Designing a minibinder against a transposase

The target is a transposase, or one domain of it: MLPDLTSAKIFIVCGRTDLRKGIDGLAALIQSEYDLDVFDHSLFLFCGTRSDRFKALYWDGDGFLLLYERFENGHLQWPHNQTEVKRLRYQQLERLLSGLAIEERRTLRPAKPGIIH

The starting minibinder is: DKRSRAARAIFLFFFLVLARNGRLPSFEFEYYSPNGGRSLLLILRVIRAALKERRKGASPKGRRAIDRLLRRLEEHLRRLA

In silico complex, binder last:
Amino acid sequence: MLPDLTSAKIFIVCGRTDLRKGIDGLAALIQSEYDLDVFDHSLFLFCGTRSDRFKALYWDGDGFLLLYERFENGHLQWPHNQTEVKRLRYQQLERLLSGLAIEERRTLRPAKPGIIH
Amino acid sequence: DKRSRAARAIFLFFFLVLARNGRLPSFEFEYYSPNGGRSLLLILRVIRAALKERRKGASPKGRRAIDRLLRRLEEHLRRLA
Repeated sequence: MLPDLTSAKIFIVCGRTDLRKGIDGLAALIQSEYDLDVFDHSLFLFCGTRSDRFKALYWDGDGFLLLYERFENGHLQWPHNQTEVKRLRYQQLERLLSGLAIEERRTLRPAKPGIIH
Repeated sequence: DKRSRAARAIFLFFFLVLARNGRLPSFEFEYYSPNGGRSLLLILRVIRAALKERRKGASPKGRRAIDRLLRRLEEHLRRLA
């Protein structure tokens, strides 16, 4: 059963980001480059210079949490517009984490969300 | 507490989606909190419980992958305790 993220604001930072940045560096990037509120219950996703890794930054109301994931196999299909931060729906995040592009390319039938029970 | 629950939901979502697709999360975290990492400890405990539950229905290959993740998770829990 997947947790319900439908009320969360999810942002993807297009292009590549230097993931040597930690919490302070990534939070500053969001505030200075994109003028977004890092404290507004929002999840921000960054792809590394290699597409086999990402970081996710979240303010939980008391502290920052920074997840770093590196894949042993496979690559992310990250959007390449380096000048944009895009809002995602949770289904798009699910596609991204499954190795797919965030946009459906054609008339693929949507997989019905299974109860992952 | 609502804020800790939301963070647990986010981590659990990442875990479940990655595990469903055969990918092994690295469990690499940075966390800054005036409460000394207590929220992270609670998050990791929730993830541990979810992994144990998914293990019950997993194939032999899936169970081996989950056991690798559980071993890494236990290492993080020891360091935080």

All structures and binding changes described here come from computation, and none was measured.

Mutant 1 combines A7N and R23Y in the starting design, which is the first template. Ala7, in the binder's first helix, rests on target Tyr58, and loop residue Arg23 lies against target Phe71. What happens to binding?

Prediction: The pair is disfavored by the calculation, which finds no reliable bound arrangement. Asparagine may be too large or polar beside Tyr58, but either replacement could be responsible.

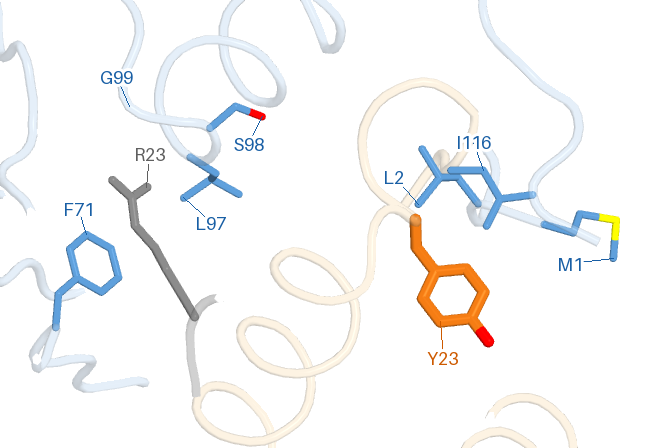
R23Y, overlaid on the earlier pose near target Phe71, Leu97 and Ser98, with the old side chain gray, the new one orange and target residues blue. Only one of the repeated predictions is pictured each time, with dashes for its possible hydrogen bonds; the description keeps to bonds found in a majority of the models.

Binder Leu16, also in the first helix, touches target Leu2. How does L16Y fare?

Prediction: It is predicted to impair binding, and the mutant's position on the target becomes uncertain. A rigid aromatic ring may fit this spot less well than leucine.

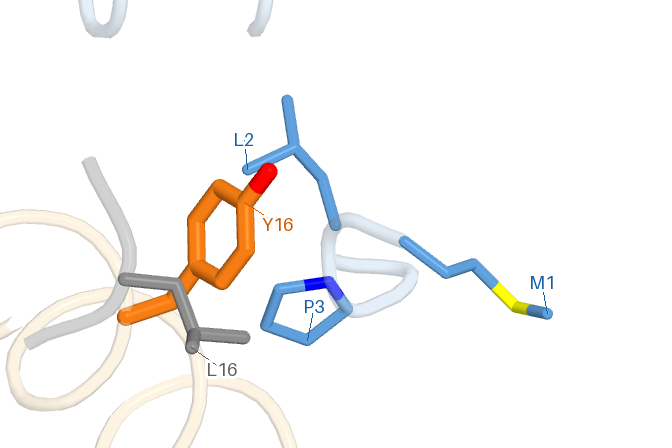
L16Y beside target Met1, Leu2 and Pro3.

At the end of that helix, binder Asn21 touches and hydrogen-bonds to target Ser98. What does N21L do?

Prediction: The predicted effect is negative, with no dependable pose. Leucine is similar in size but has no polar group to offer the serine, which probably explains the loss.

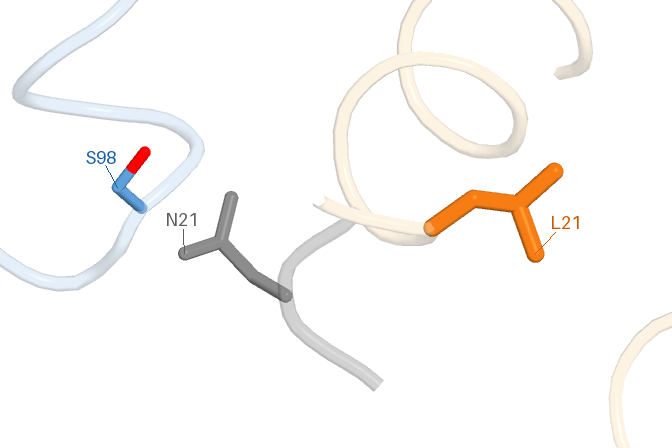
N21L, overlaid on the earlier pose beside target Ser98.

Phe11, in the binder's first helix, covers target strand residues Leu65 and Leu67. What follows from F11S?

Prediction: This mutant comes out behind in the prediction and cannot be placed with confidence. A small polar serine presumably leaves the leucines uncovered.

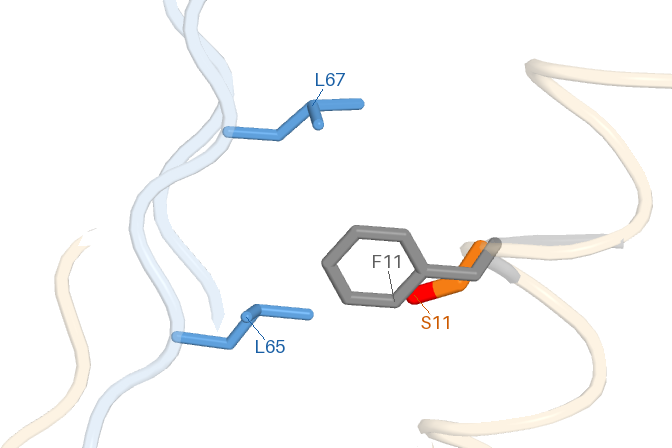
F11S with target Leu65 and Leu67.

Ser26, in the binder's first strand, hydrogen-bonds to the backbone of target Tyr68 and, through its own backbone, to Glu69. What is the effect of S26T?

Prediction: It is predicted to improve binding greatly. Thr26 bonds to the backbone of target Arg70 instead, and binder Phe27 gains contact with target Leu67, although binder Glu28 loses its salt bridge to Arg70. Threonine keeps the hydroxyl, and its branched shape favors strands, so it may steady the pairing between the chains. The template now includes S26T.

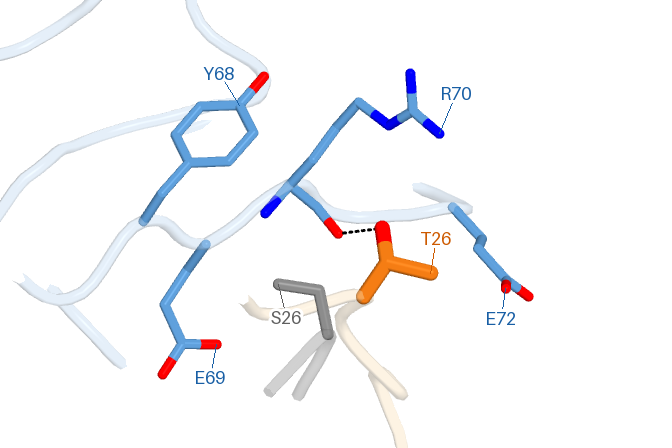
S26T alongside target Tyr68, Glu69 and Arg70.

Mutant 6 pairs A7Y with F13V in the first helix. Ala7 faces target Tyr58, while Phe13 nestles among target Leu2, Pro3, Leu5, Leu93, Glu94 and Leu97. How does it compare with the template?

Prediction: It is strongly disfavored by the calculation, and no trustworthy complex emerges. Valine may underfill the hydrophobic pocket, tyrosine may crowd Tyr58, or both.

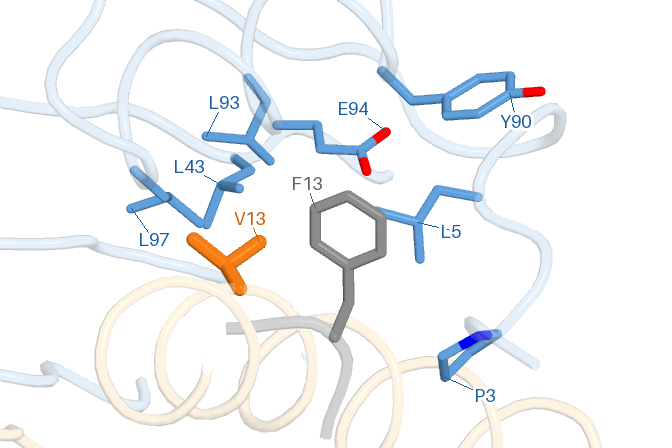
F13V, overlaid on the earlier pose among target Pro3, Leu5, Leu93 and Leu97.

Mutant 7 carries A7P and L40V. Ala7 touches target Tyr58, and Leu40, in the binder's second helix, touches target Leu65. What is the result?

Prediction: The pair is predicted to be very damaging, leaving the binding mode unresolved. Proline tends to disrupt helices and valine has less reach than leucine, so either could contribute.

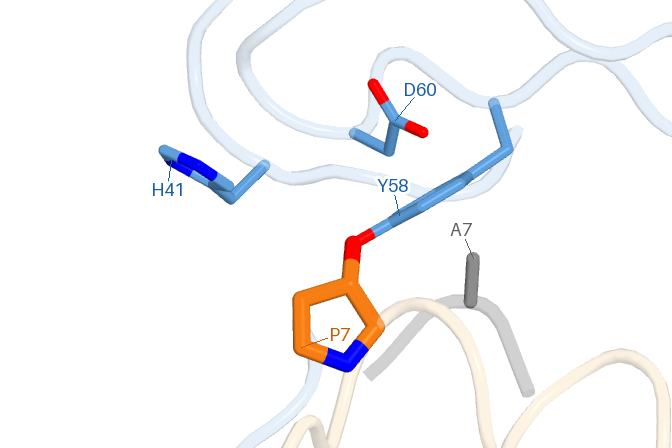
A7P near target His41, Tyr58 and Asp60.

In the binder, helical Ser4 grazes target Asp60, and strand residue Tyr31 lies on target Gly63, Phe64 and Leu65. What do S4L and Y31A do together?

Prediction: Their predicted effect is negative. Leu4 finds no lasting partner, and Ala31 only brushes target Ile23, Phe64 and Leu65. Lost coverage from the ring is a plausible cause, though it is not tested alone.

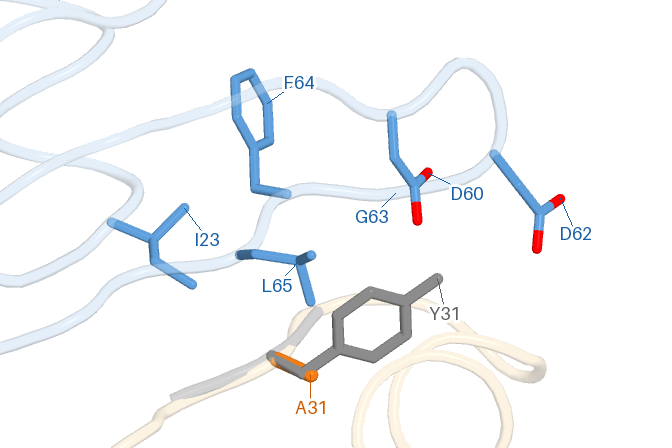
Y31A near target Gly63, Phe64 and Leu65.

Mutant 9 brings A6R to the first helix and S33G to the loop after the first strand. Ala6 scarcely reaches target Tyr58, and Ser33 hydrogen-bonds to the backbone of target Asp62. How does binding respond?

Prediction: The mutant comes out ahead in the prediction. Arg6 lies against Tyr58, while Gly33 gives up the hydrogen bond. Binder Thr26 and Phe27 now bond to target Glu69. Arginine's long chain may suit the aromatic face, or glycine may let the strand settle. Both replacements enter the template.

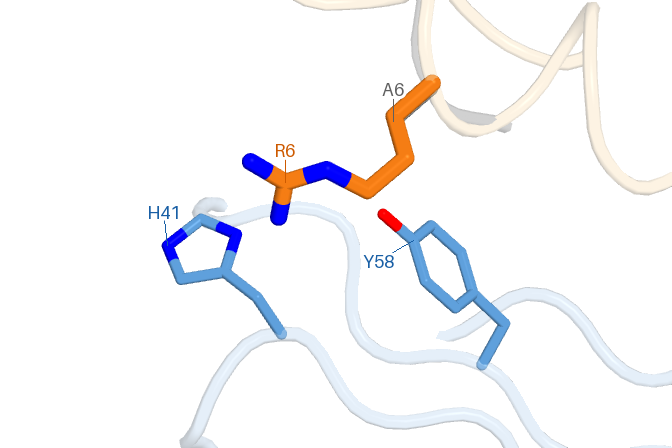
A6R with target His41 and Tyr58.

The backbone of binder strand residue Phe27 hydrogen-bonds to target Glu69. What does F27W change?

Prediction: It is predicted to impair binding severely. Trp27 loses that bond and hardly meets Glu69. The larger ring may disturb how the strand sits.

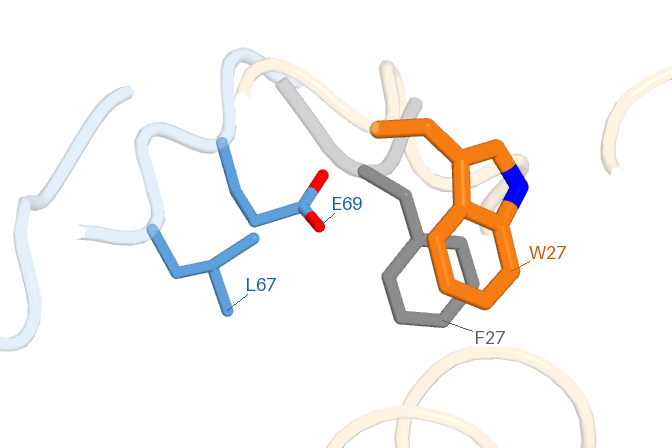
F27W beside target Leu67 and Glu69.

Mutant 11 joins F14L and G36F. Helical Phe14 is buried among target Leu43, Leu45, Phe54, Ala56, Leu67, Leu93 and Leu97, whereas loop residue Gly36 just skims target Leu65. What is the outcome?

Prediction: The predicted effect is strongly negative, with no convincing pose. Leucine may leave part of the pocket empty, and the loop may need glycine's flexibility.

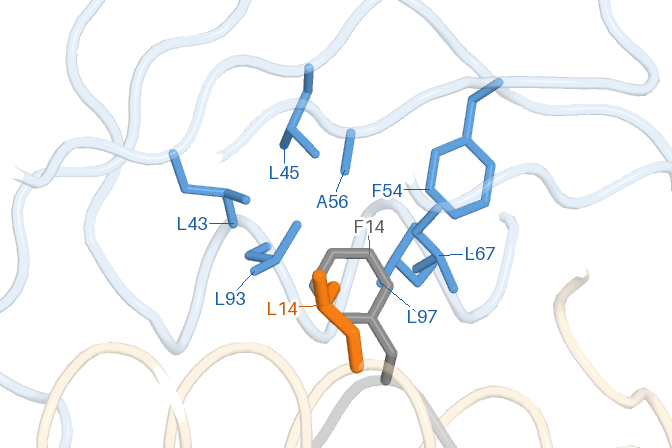
F14L among target Leu43, Leu45, Phe54, Leu67 and Leu97.

In the template, Phe11 contacts target Tyr58 and Leu67, and strand residue Glu30 touches target Leu66 and pairs with its backbone. How do F11M and E30R fare?

Prediction: They come out far behind in the prediction. Met11 touches target Leu65 and Leu67, while Arg30 meets target Ile23 and pairs with Phe64 instead. This suggests the strand has slipped along its partner, though the missing ring at position 11 may also matter.

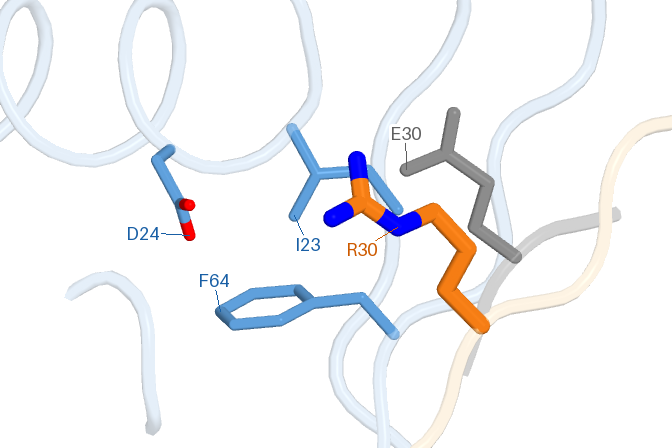
E30R near target Ile23, Asp24 and Phe64, with the old binder overlaid on the new pose.

Ala9, in the binder's first helix, makes only glancing contact with target Pro3 and Leu5. What about A9V?

Prediction: It is predicted to be tolerated, with essentially no change. Val9 reaches Leu5, but binder Leu16 trades target Leu2 for Pro3 and other contacts shift, so gains and losses may cancel. The template keeps alanine.

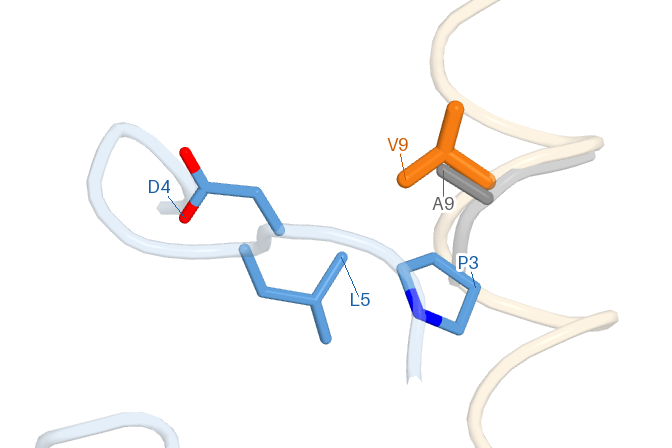
A9V beside target Pro3, Asp4 and Leu5.

Mutant 14 has L16W and P25K. Leu16 rests on target Leu2, and Pro25, at the start of the binder's first strand, lightly touches target Glu69. What happens?

Prediction: The combination is heavily disfavored by the calculation. Trp16 makes little contact with Leu2. Lys25 lies along target Arg70, Phe71 and Glu72 and pairs with the Arg70 backbone, but brings like charges together. That repulsion could hurt, as could another aromatic ring at position 16.

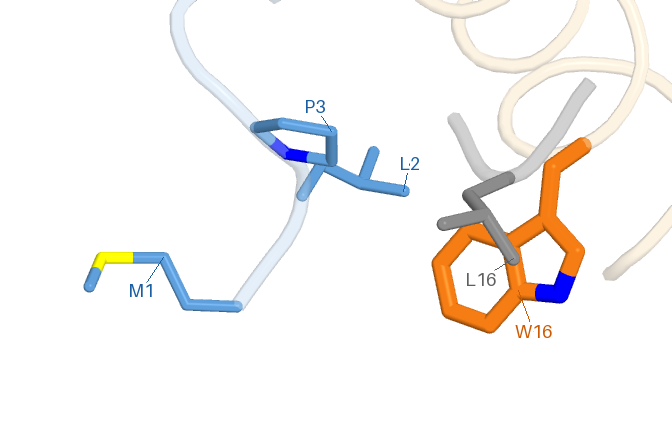
L16W near target Met1, Leu2 and Pro3.

Mutant 15 carries F27I, at the strand residue whose backbone bonds to target Glu69. How does it perform?

Prediction: It is predicted to be highly damaging. Ile27 touches target Leu67, but both it and binder Thr26 lose their bonds to Glu69. Since tryptophan also fares poorly, phenylalanine's particular shape seems to matter more than hydrophobicity alone.

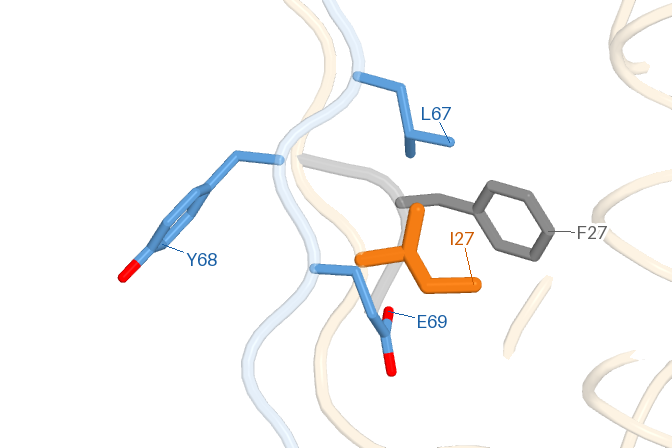
F27I with target Leu67, Tyr68 and Glu69.

Binder Val17, in the first helix, contacts target Leu2, Glu94 and Leu97, and strand residue Tyr32 pairs with the backbone of target Phe64. What comes of V17A with Y32T?

Prediction: A large negative effect is predicted. Ala17 retains only Leu2, whereas Thr32 keeps the pairing and adds a hydrogen bond to the same backbone. Lost packing at position 17 looks the likelier cause, though the two are not separated.

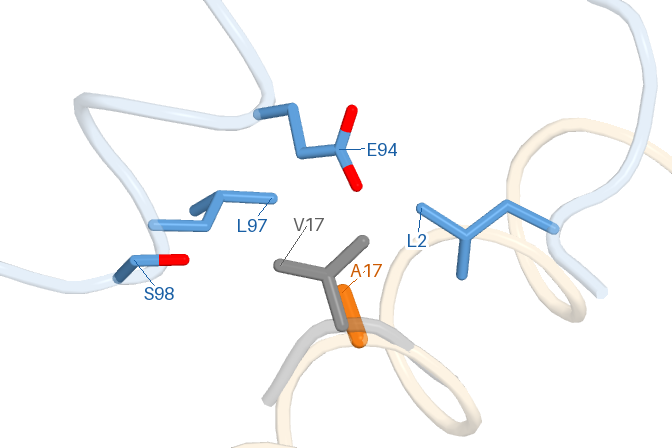
V17A among target Leu2, Glu94, Leu97 and Ser98.

Mutant 17 places F29M and Y31R in the first strand. Phe29 lies on target Leu67, and Tyr31 now only grazes target Ile23, Phe64 and Leu65. How does it compare?

Prediction: It comes out behind in the prediction. Met29 still touches Leu67, and Arg31 contacts Leu65 and forms salt bridges with target Asp60 and Asp62. These attractive contacts do not explain the decline, which may reflect the loss of the rings or of binder Phe27's bond to target Glu69.

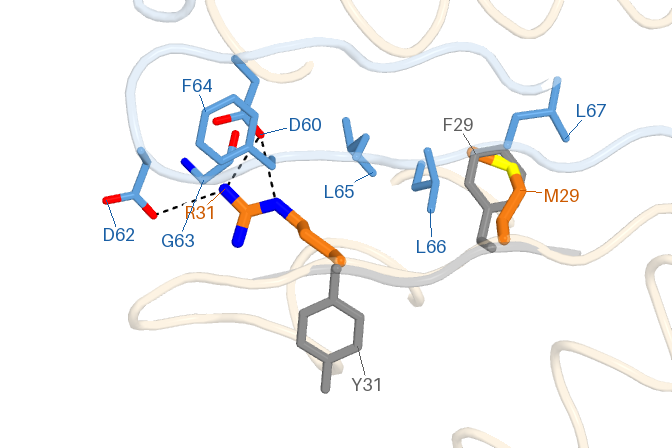
Y31R and F29M near target Asp60, Asp62, Leu65 and Leu67.

Mutant 18 alters both ends of that strand, with P25S and Y32R. Pro25 is in faint contact with target Glu69, and Tyr32 pairs with the backbone of target Phe64. What is their effect?

Prediction: Together they are predicted to be advantageous. Ser25 hydrogen-bonds to Glu69 and touches target Phe71. Arg32 keeps the pairing, lies on target Ile23 and forms a salt bridge with target Asp24. Each seems to complement a nearby acidic side chain, though neither can be credited alone. Both join the template.

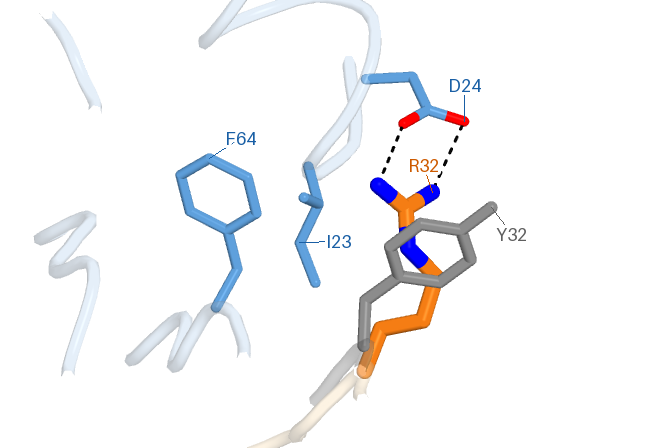
Y32R with target Ile23, Asp24 and Phe64.

Mutant 19 combines R3W and F14L in the first helix. Arg3 touches target His41, Asp60 and Gly61 and forms a salt bridge with Asp62, while Phe14 fills its hydrophobic pocket. What do these replacements do?

Prediction: They are predicted to impair binding. Trp3 keeps only His41, and Leu14 touches target Leu43, Leu67 and Leu93 but misses Leu45, Phe54, Ala56 and Leu97. The lost charge pair and the emptier pocket could each contribute.

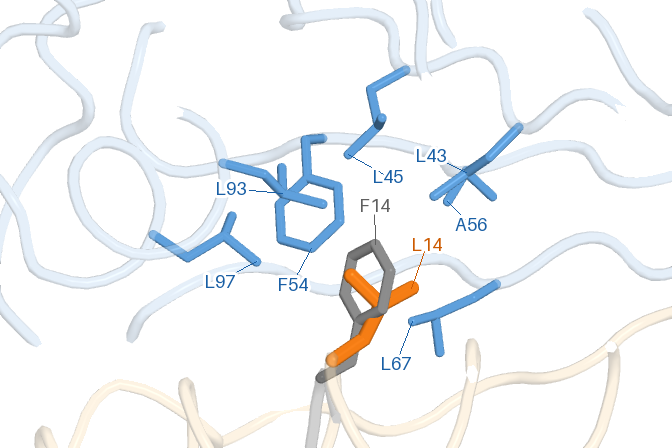
F14L in the pocket lined by target Leu43, Leu45, Phe54, Leu67 and Leu93.

The best design is mutant 18, which carries A6R, P25S, S26T, Y32R and S33G and is predicted to bind far better than the start: DKRSRRARAIFLFFFLVLARNGRLSTFEFEYRGPNGGRSLLLILRVIRAALKERRKGASPKGRRAIDRLLRRLEEHLRRLA

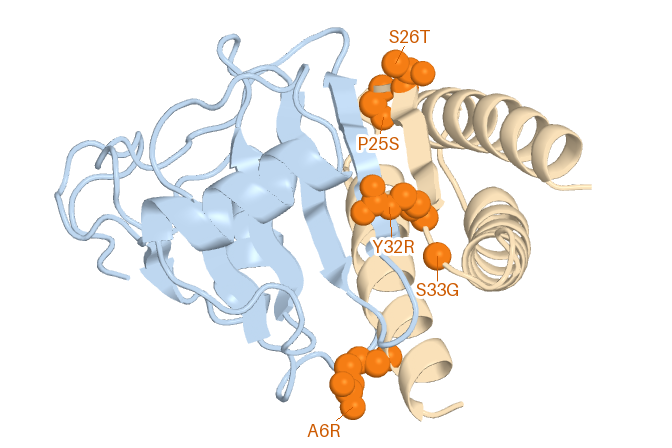
The final complex, with the target pale blue, the binder pale orange and the side chains that differ from the start as orange spheres.

What does this target want from a binder? The predictions favor a helix that fills its hydrophobic surface. Binder Phe13 and Phe14 occupy pockets bordered by target Leu93 and Leu97, Phe11 covers target Leu65 and Leu67, and Leu16 and Val17 meet target Leu2. Ala7 stays small against target Tyr58, and Asn21 provides a polar partner for target Ser98.

They also favor a strand paired with the target's backbone from Phe64 to Arg70, with threonine at binder position 26, phenylalanine at 27 and probably rings at 29 and 31. Around the edges, the favored design sets Ser25 by target Glu69, Arg32 by target Asp24, Arg3 by target Asp62 and Arg6 near target Tyr58, with glycine at 33, though none of these is tested singly.

On the evidence of single replacements, the calculation argues against serine at 11, tyrosine at 16, leucine at 21, and tryptophan or isoleucine at 27. The paired replacements suggest, less firmly, avoiding smaller residues at 13, 14 and 17, larger ones or proline at 7, and a positive charge beside target Arg70.